The target is a glutaredoxin family protein from Planctomycetota, possibly a single domain of it. Its binding site combines helices, strands and neighboring loops. The binder is a 125-residue nanobody, numbered sequentially along its chain. Every structure and binding outcome here is a computer prediction, not a measurement.

Target sequence: MLGFGRSAGRQVEVFSREGCHLCEEVLATLARYRRRHRLEITVHDINSNPVWLENYHDKIPVVRIDGRDRFFGQVDEVLLRRVLDPGS

Starting nanobody: QVQLVESGGGSVQAGGSLRLSCAASGSTSSIKNMGWFRQAPGKEREGVAALQTDTGIKYYANSVKGRFTVSLDNAKNTVYLQMNSLKPEDTALYYCAAWDTNTQSLKPSRDIAYWGQGTQVTVSA

Predicted structure:
């Protein structure tokens, strides 16, 4: 039955800034899925990049999974689990 | 009392790779973050990469994103910095650091509770 191991690691990027309480909540949510789905979670400070600041200042937190922006403002955990399924 | 011991520095040609290690010992249970800072000649010490030890959340300086990876082996209390695609501007003294405050970004060096002695990385053109 266990012919296949855990899925390959998933790259998760969170665009954030200091003082962003919604960003903190999203990071806490993602951390709960870290071990099961082998999430590699990286935070980007949008203030450190003018292009990010212009594009994301009114959209943070932005959650990018494997190179695609998937969530803005908050994370729906039902949708998150679908995105993290091995077949996604 | 935490002691940090770096290793893995050296000389490499541009485009090459190095892996730094930092073993932590002593009273490590209060450490919430571990990471790497560097100081090039004539420049201030800057944060390079860090991670939160309990969540695994990682932070990188813009200049190293996509080239450097920070990781932690909790069983060995050891943080690593894998440095790929090295450039001459990466030449610096690299310091392991540990601190007990929760942060979402690379913090200025004055908030750091513990420092290693540093390990030299030299990248020739």

At the start, the nanobody's CDR2 loop lies against a target strand and helix, and nearby framework residues extend the contact. All mutations are in the nanobody, each made on the best design so far.

## Mutant 1: G56Q+I57Q

In CDR2, Gly56 grazes target Arg34 and Ile41, while Ile57 packs against target Leu27 and Ile41. With G56Q+I57Q, the complex is predicted to form far less readily. No reliable pose emerges. A polar glutamine may suit that hydrophobic patch poorly, but two residues change at once.

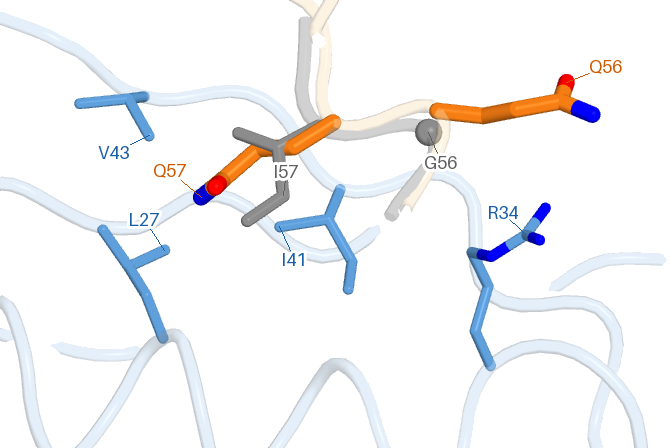
G56Q+I57Q laid onto the earlier pose near Leu27, Arg34, Ile41 and Val43, with old side chains gray, new ones orange and target residues blue. Only one of the repeated predictions is pictured each time, with dashes for its possible hydrogen bonds; the text follows the consensus of the predictions, so the two can differ.

## Mutant 2: I57Y+Y59S

This pair replaces Ile57 and another CDR2 residue, Tyr59, which rests on target Val43. It strongly disfavors predicted binding, and the binder's placement is uncertain. Tyrosine may crowd position 57, while serine gives up packing surface at 59.

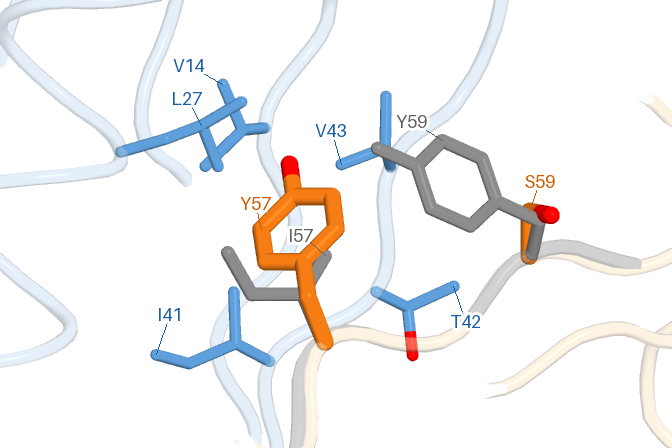
I57Y+Y59S laid onto the earlier pose near target Leu27, Ile41 and Val43.

## Mutant 3: I57V+Y59H

The same two packing residues become valine and histidine. Modelled binding is judged far worse, with no dependable pose. Both replacements are smaller and could leave the target's hydrophobic side chains less covered.

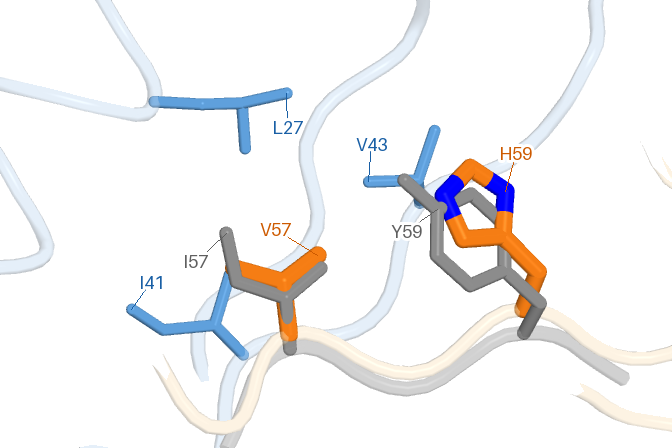
I57V+Y59H with target Leu27, Ile41 and Val43.

## Mutant 4: I57V

Alone, I57V removes one carbon from the side chain touching target Leu27 and Ile41. Predicted affinity is lower, and the pose is again unresolved. This suggests a close fit for isoleucine. The loss is smaller than in mutant 3, so Y59H probably adds its own cost there.

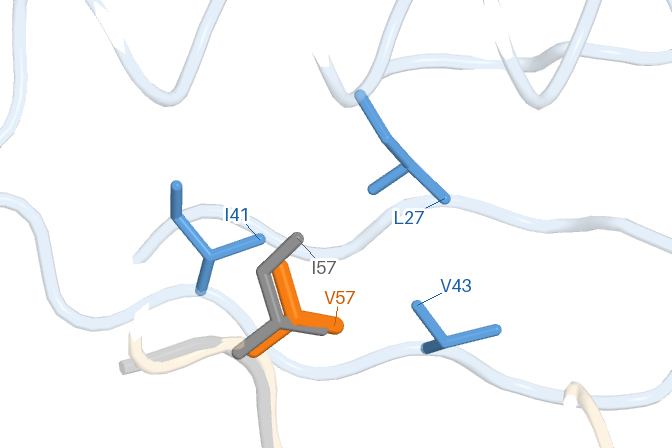
I57V with target Leu27, Ile41 and Val43.

## Mutant 5: G56F+I57T

Phenylalanine replaces the glycine near target Arg34, and threonine replaces Ile57 on the hydrophobic patch. The result is expected to be a much looser binder, with no settled position. Threonine keeps the branching but adds a hydroxyl that may be costly to bury; the ring's effect cannot be separated out.

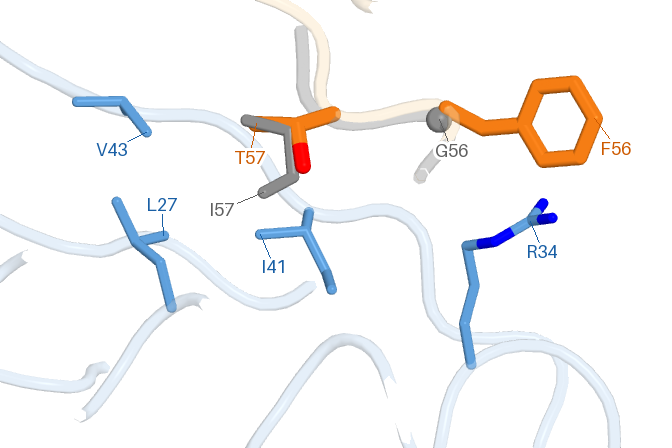
G56F+I57T laid onto the earlier pose near target Leu27, Arg34 and Ile41.

## Mutant 6: I57G+Y59W

Here the side chain against target Leu27 and Ile41 is removed, and the ring on Val43 is enlarged. With both installed, the binder is predicted to be far inferior. No convincing pose forms, plausibly because glycine leaves a gap that tryptophan cannot fill from its position.

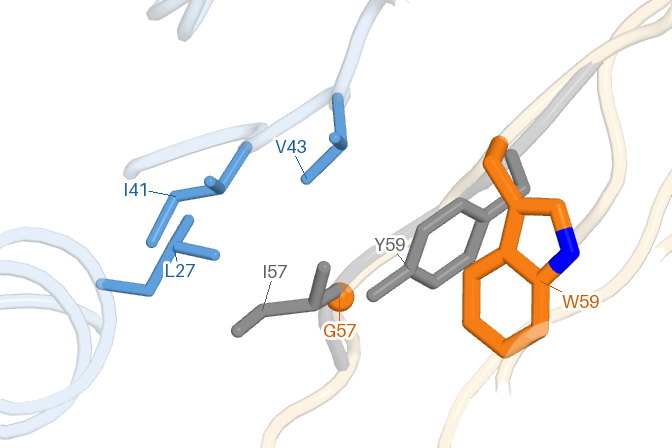
I57G+Y59W laid onto the earlier pose near target Leu27, Ile41 and Val43.

## Mutant 7: Q52R+P108R

Neither Gln52 in CDR2 nor Pro108 in CDR3 touches the target consistently. With Q52R+P108R, the complex is predicted to form far more readily, and this becomes the best design so far.

Arg52 makes a salt bridge with target Glu24, while Arg108 has no lasting contact. CDR3 also gains contacts: the Gln104 backbone and Ser105 hydrogen-bond to target Glu18, and Ser105 packs against Asp45. The salt bridge is an attractive explanation, but replacing proline could also reshape CDR3, and neither mutation is tested alone.

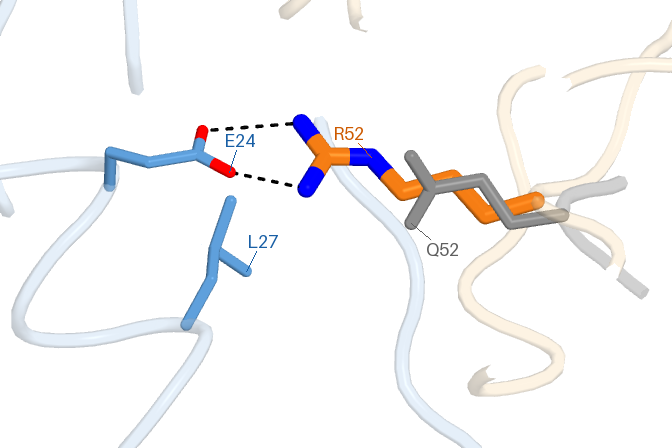
Q52R with target Glu24 and Leu27.

## Mutant 8: I57L+T103L

Ile57 sits on target Leu27 and Ile41, and Thr103 in CDR3 hydrogen-bonds to target Glu18. Changing both to leucine strongly disfavors computed binding and leaves no trustworthy pose. Leucine branches differently from isoleucine and lacks threonine's hydroxyl, so either change could matter.

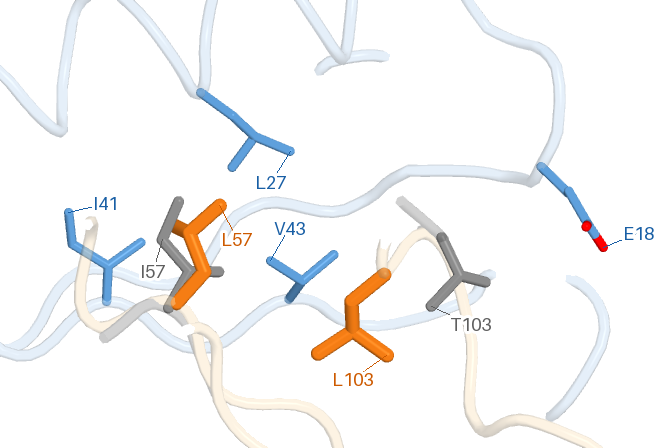
I57L+T103L with target Glu18, Leu27, Ile41 and Val43.

## Mutant 9: G56E

Gly56 only brushes target Arg34 and Ile41. With G56E, predicted binding is judged better, and the mutation is carried forward. Glu56 packs against Arg34 and forms a salt bridge with it, while binder Gln104 gains packing on target Glu24. A side chain here seems to use surface that glycine leaves bare.

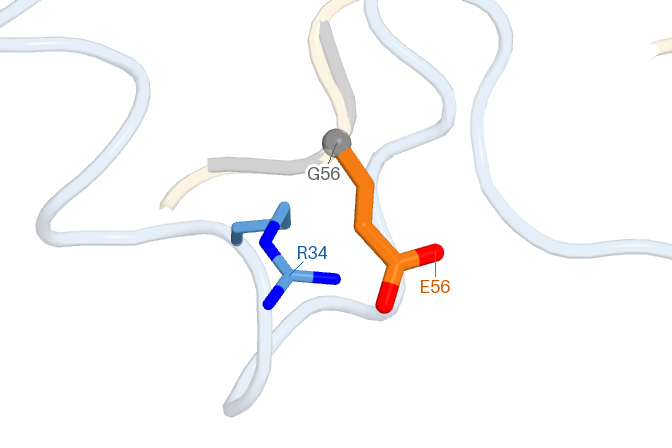
G56E with target Arg34.

## Mutant 10: K107R

Lys107 in CDR3 has no stable target contact. The K107R mutant has similar predicted affinity and is not kept. Arginine preserves the charge and makes no lasting contact either.

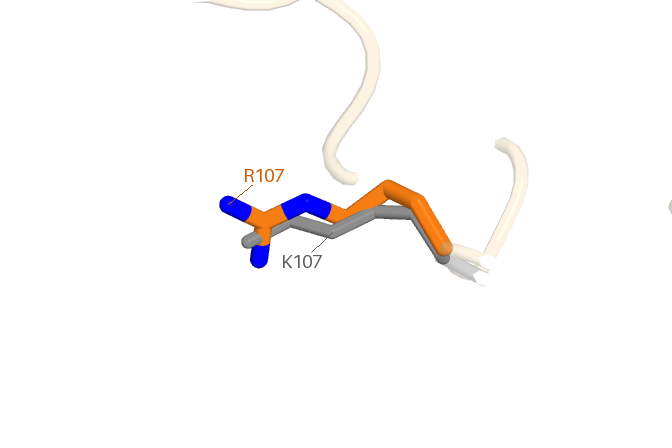
K107R, with no target residue close enough to draw.

## Mutant 11: I57T+Y59W

These mutations alter the packing on target Leu27, Ile41 and Val43. The resulting binder is modelled as far looser than the best design so far, and its pose is uncertain. Lost hydrophobic fit is a likely cause, though each mutation's share is unknown.

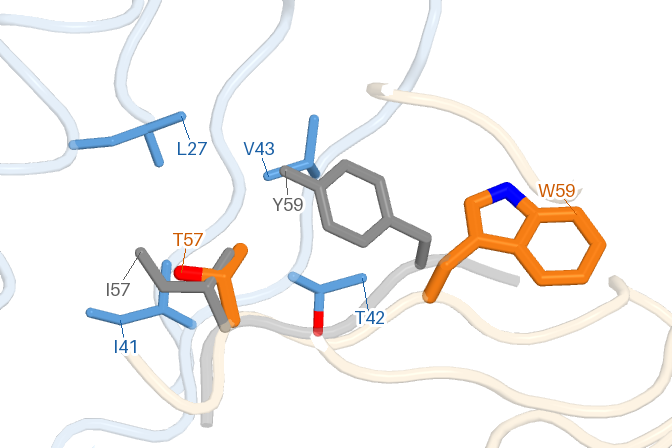
I57T+Y59W with target Leu27, Ile41, Thr42 and Val43.

## Mutant 12: N102P+Q104G

In CDR3, Asn102 has no regular partner. Gln104 hydrogen-bonds to target Ser16, Glu24 and the Cys20 backbone, bonds to Glu18 through its own backbone, and packs on Arg17 and Glu24. With N102P+Q104G installed, the binder is predicted to be about equivalent, and the pair is not kept.

Pro102 stays uninvolved, Gly104 only skims the target, and binder Ser105 loses its bond to Glu18. The contacts do not explain why so little changes, but a well-connected residue is evidently not always essential.

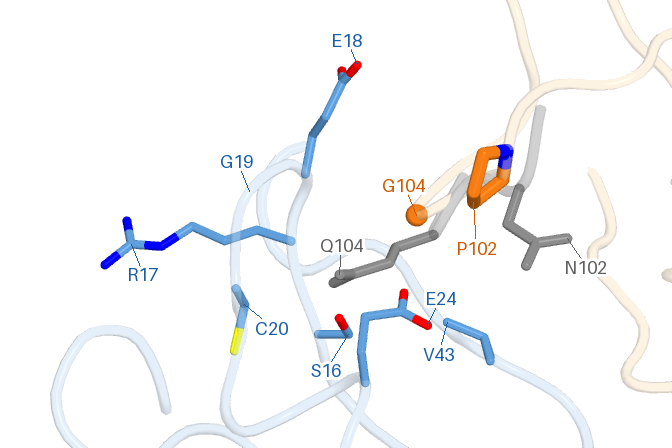
N102P+Q104G near target Ser16, Arg17, Glu18, Cys20 and Glu24.

## Mutant 13: Y59W

Tyr59, which packs on target Val43, now changes alone. With Y59W, the complex is expected to form less readily. Trp59 still touches Val43, so the contacts offer no clear reason; the larger ring may simply fit less well.

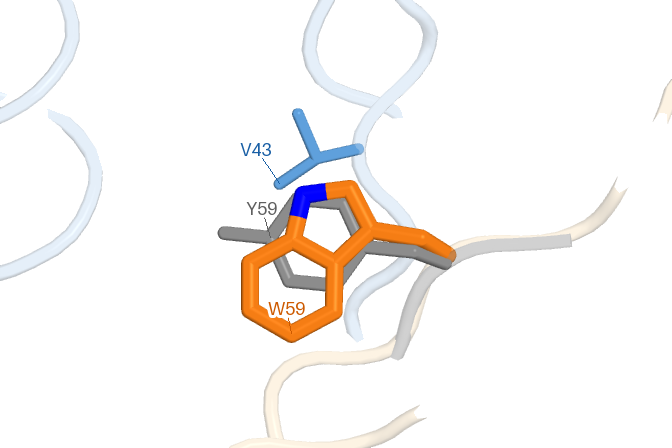
Y59W with target Val43.

## Mutant 14: I57Y+Q104L

This pair replaces Ile57 on the hydrophobic patch and Gln104 in its polar network. It strongly disfavors predicted binding, with no reliable pose. Since position 104 tolerates glycine in mutant 12, Tyr57 is the likelier cause, although leucine among polar groups could also hurt.

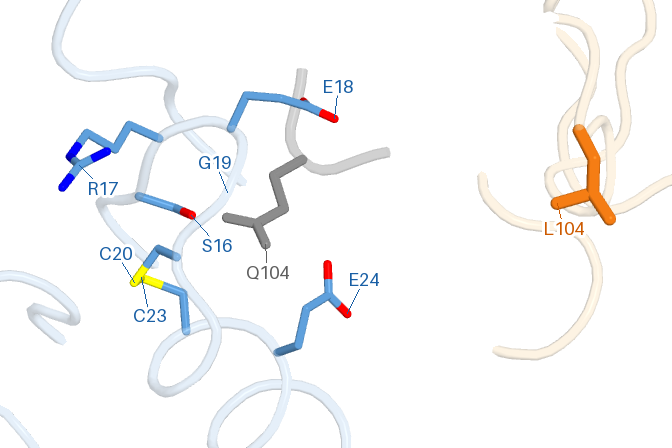
Q104L laid onto the earlier pose near target Ser16, Glu18, Cys20 and Glu24.

## Mutant 15: D54E+A113D

Asp54 in CDR2 lightly touches target Arg34, and Ala113 in CDR3 has no steady partner. Computed binding of D54E+A113D is judged better, and both mutations are carried forward. Glu54 still only grazes Arg34, Asp113 makes no lasting contact, and binder Thr103 gains packing on target Glu18. These small shifts do not clearly explain the gain.

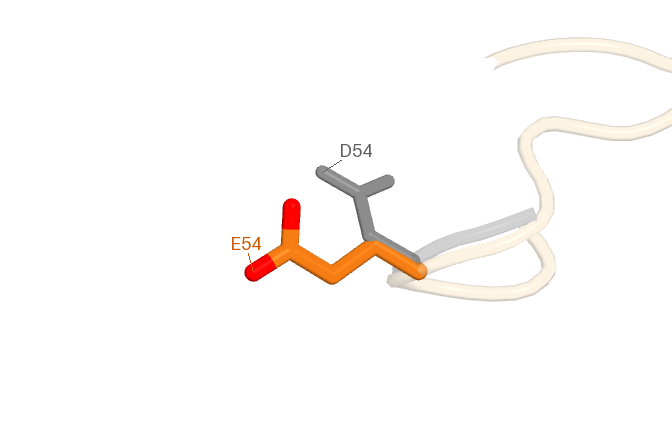
D54E, with no target residue close enough to draw.

## Mutant 16: I57S+T103R

Ile57 packs on target Leu27 and Ile41, and Thr103 on Glu18. The I57S+T103R mutant has far lower predicted affinity. Ser57 hardly reaches the patch, and Arg103 finds no stable partner despite Glu18's opposite charge. Binder Thr55 and Asn62 also lose hydrogen bonds to target Arg34 and Ser48, respectively, suggesting a wider loosening.

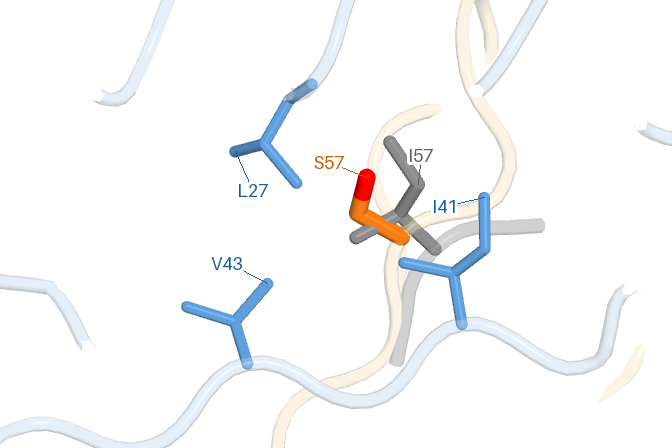
I57S with target Leu27, Ile41 and Val43.

## Mutant 17: E56L+K107R

In the best design so far, Glu56 packs on target Arg34 without the earlier salt bridge, and Lys107 has no partner. E56L+K107R is predicted to bind about as tightly and is not kept. Leu56 preserves the packing, while Arg107 remains uninvolved.

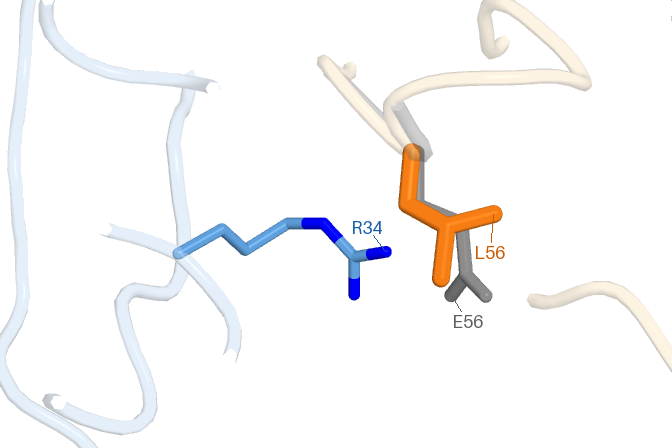
E56L with target Arg34, in the double mutant.

## Mutant 18: E56L

Now only Glu56, against target Arg34, changes. With E56L installed, the binder is expected to be about equivalent, so Glu56 stays. Leucine packs on Arg34, though binder Thr103 loses its packing on Glu18. Covering the arginine appears to matter more here than pairing with its charge.

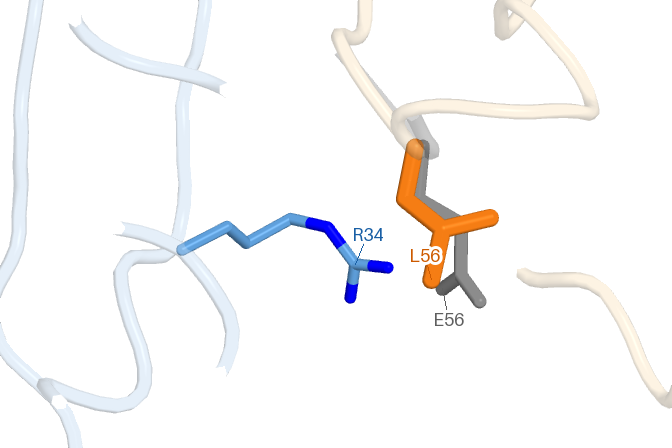
E56L alone with target Arg34.

## What the target favors

The best design overall is mutant 15, carrying Q52R+D54E+G56E+P108R+A113D. It is predicted to bind far better than the starting nanobody, with a confidently modelled interface.

Final nanobody: QVQLVESGGGSVQAGGSLRLSCAASGSTSSIKNMGWFRQAPGKEREGVAALRTETEIKYYANSVKGRFTVSLDNAKNTVYLQMNSLKPEDTALYYCAAWDTNTQSLKRSRDIDYWGQGTQVTVSA

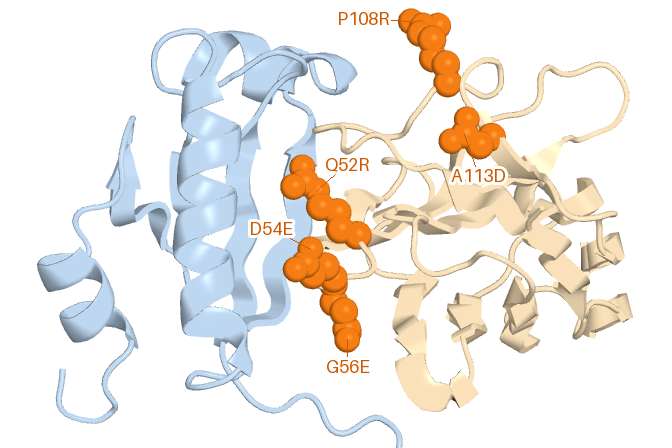
The final complex, with the target pale blue, the binder pale orange and side chains that differ from the start as orange spheres.

The predictions favor a close hydrophobic fit in CDR2: Ile57 on target Leu27 and Ile41, and Tyr59 on Val43. Every mutant altering either fares worse, although only I57V and Y59W are tested alone. Around this core, they favor a side chain at 56 that packs on target Arg34, whether glutamate or leucine. Arg52 facing target Glu24 is favored together with Arg108, and Glu54 together with Asp113.

Other contacts persist but are untested. Binder Lys58 pairs its backbone with target Ile41 and Val43 and forms a salt bridge with Glu40. Binder Thr55 meets target Ala31 and Arg34, while framework Tyr60, Asn62 and Lys65 meet Thr42, Ser48 and His44, respectively. CDR3 adds contacts around target Glu18, though Gln104 appears replaceable in at least one pairing.

The predictions chiefly argue against shrinking, enlarging or adding polarity to Ile57, and against replacing Tyr59, even with a larger aromatic ring.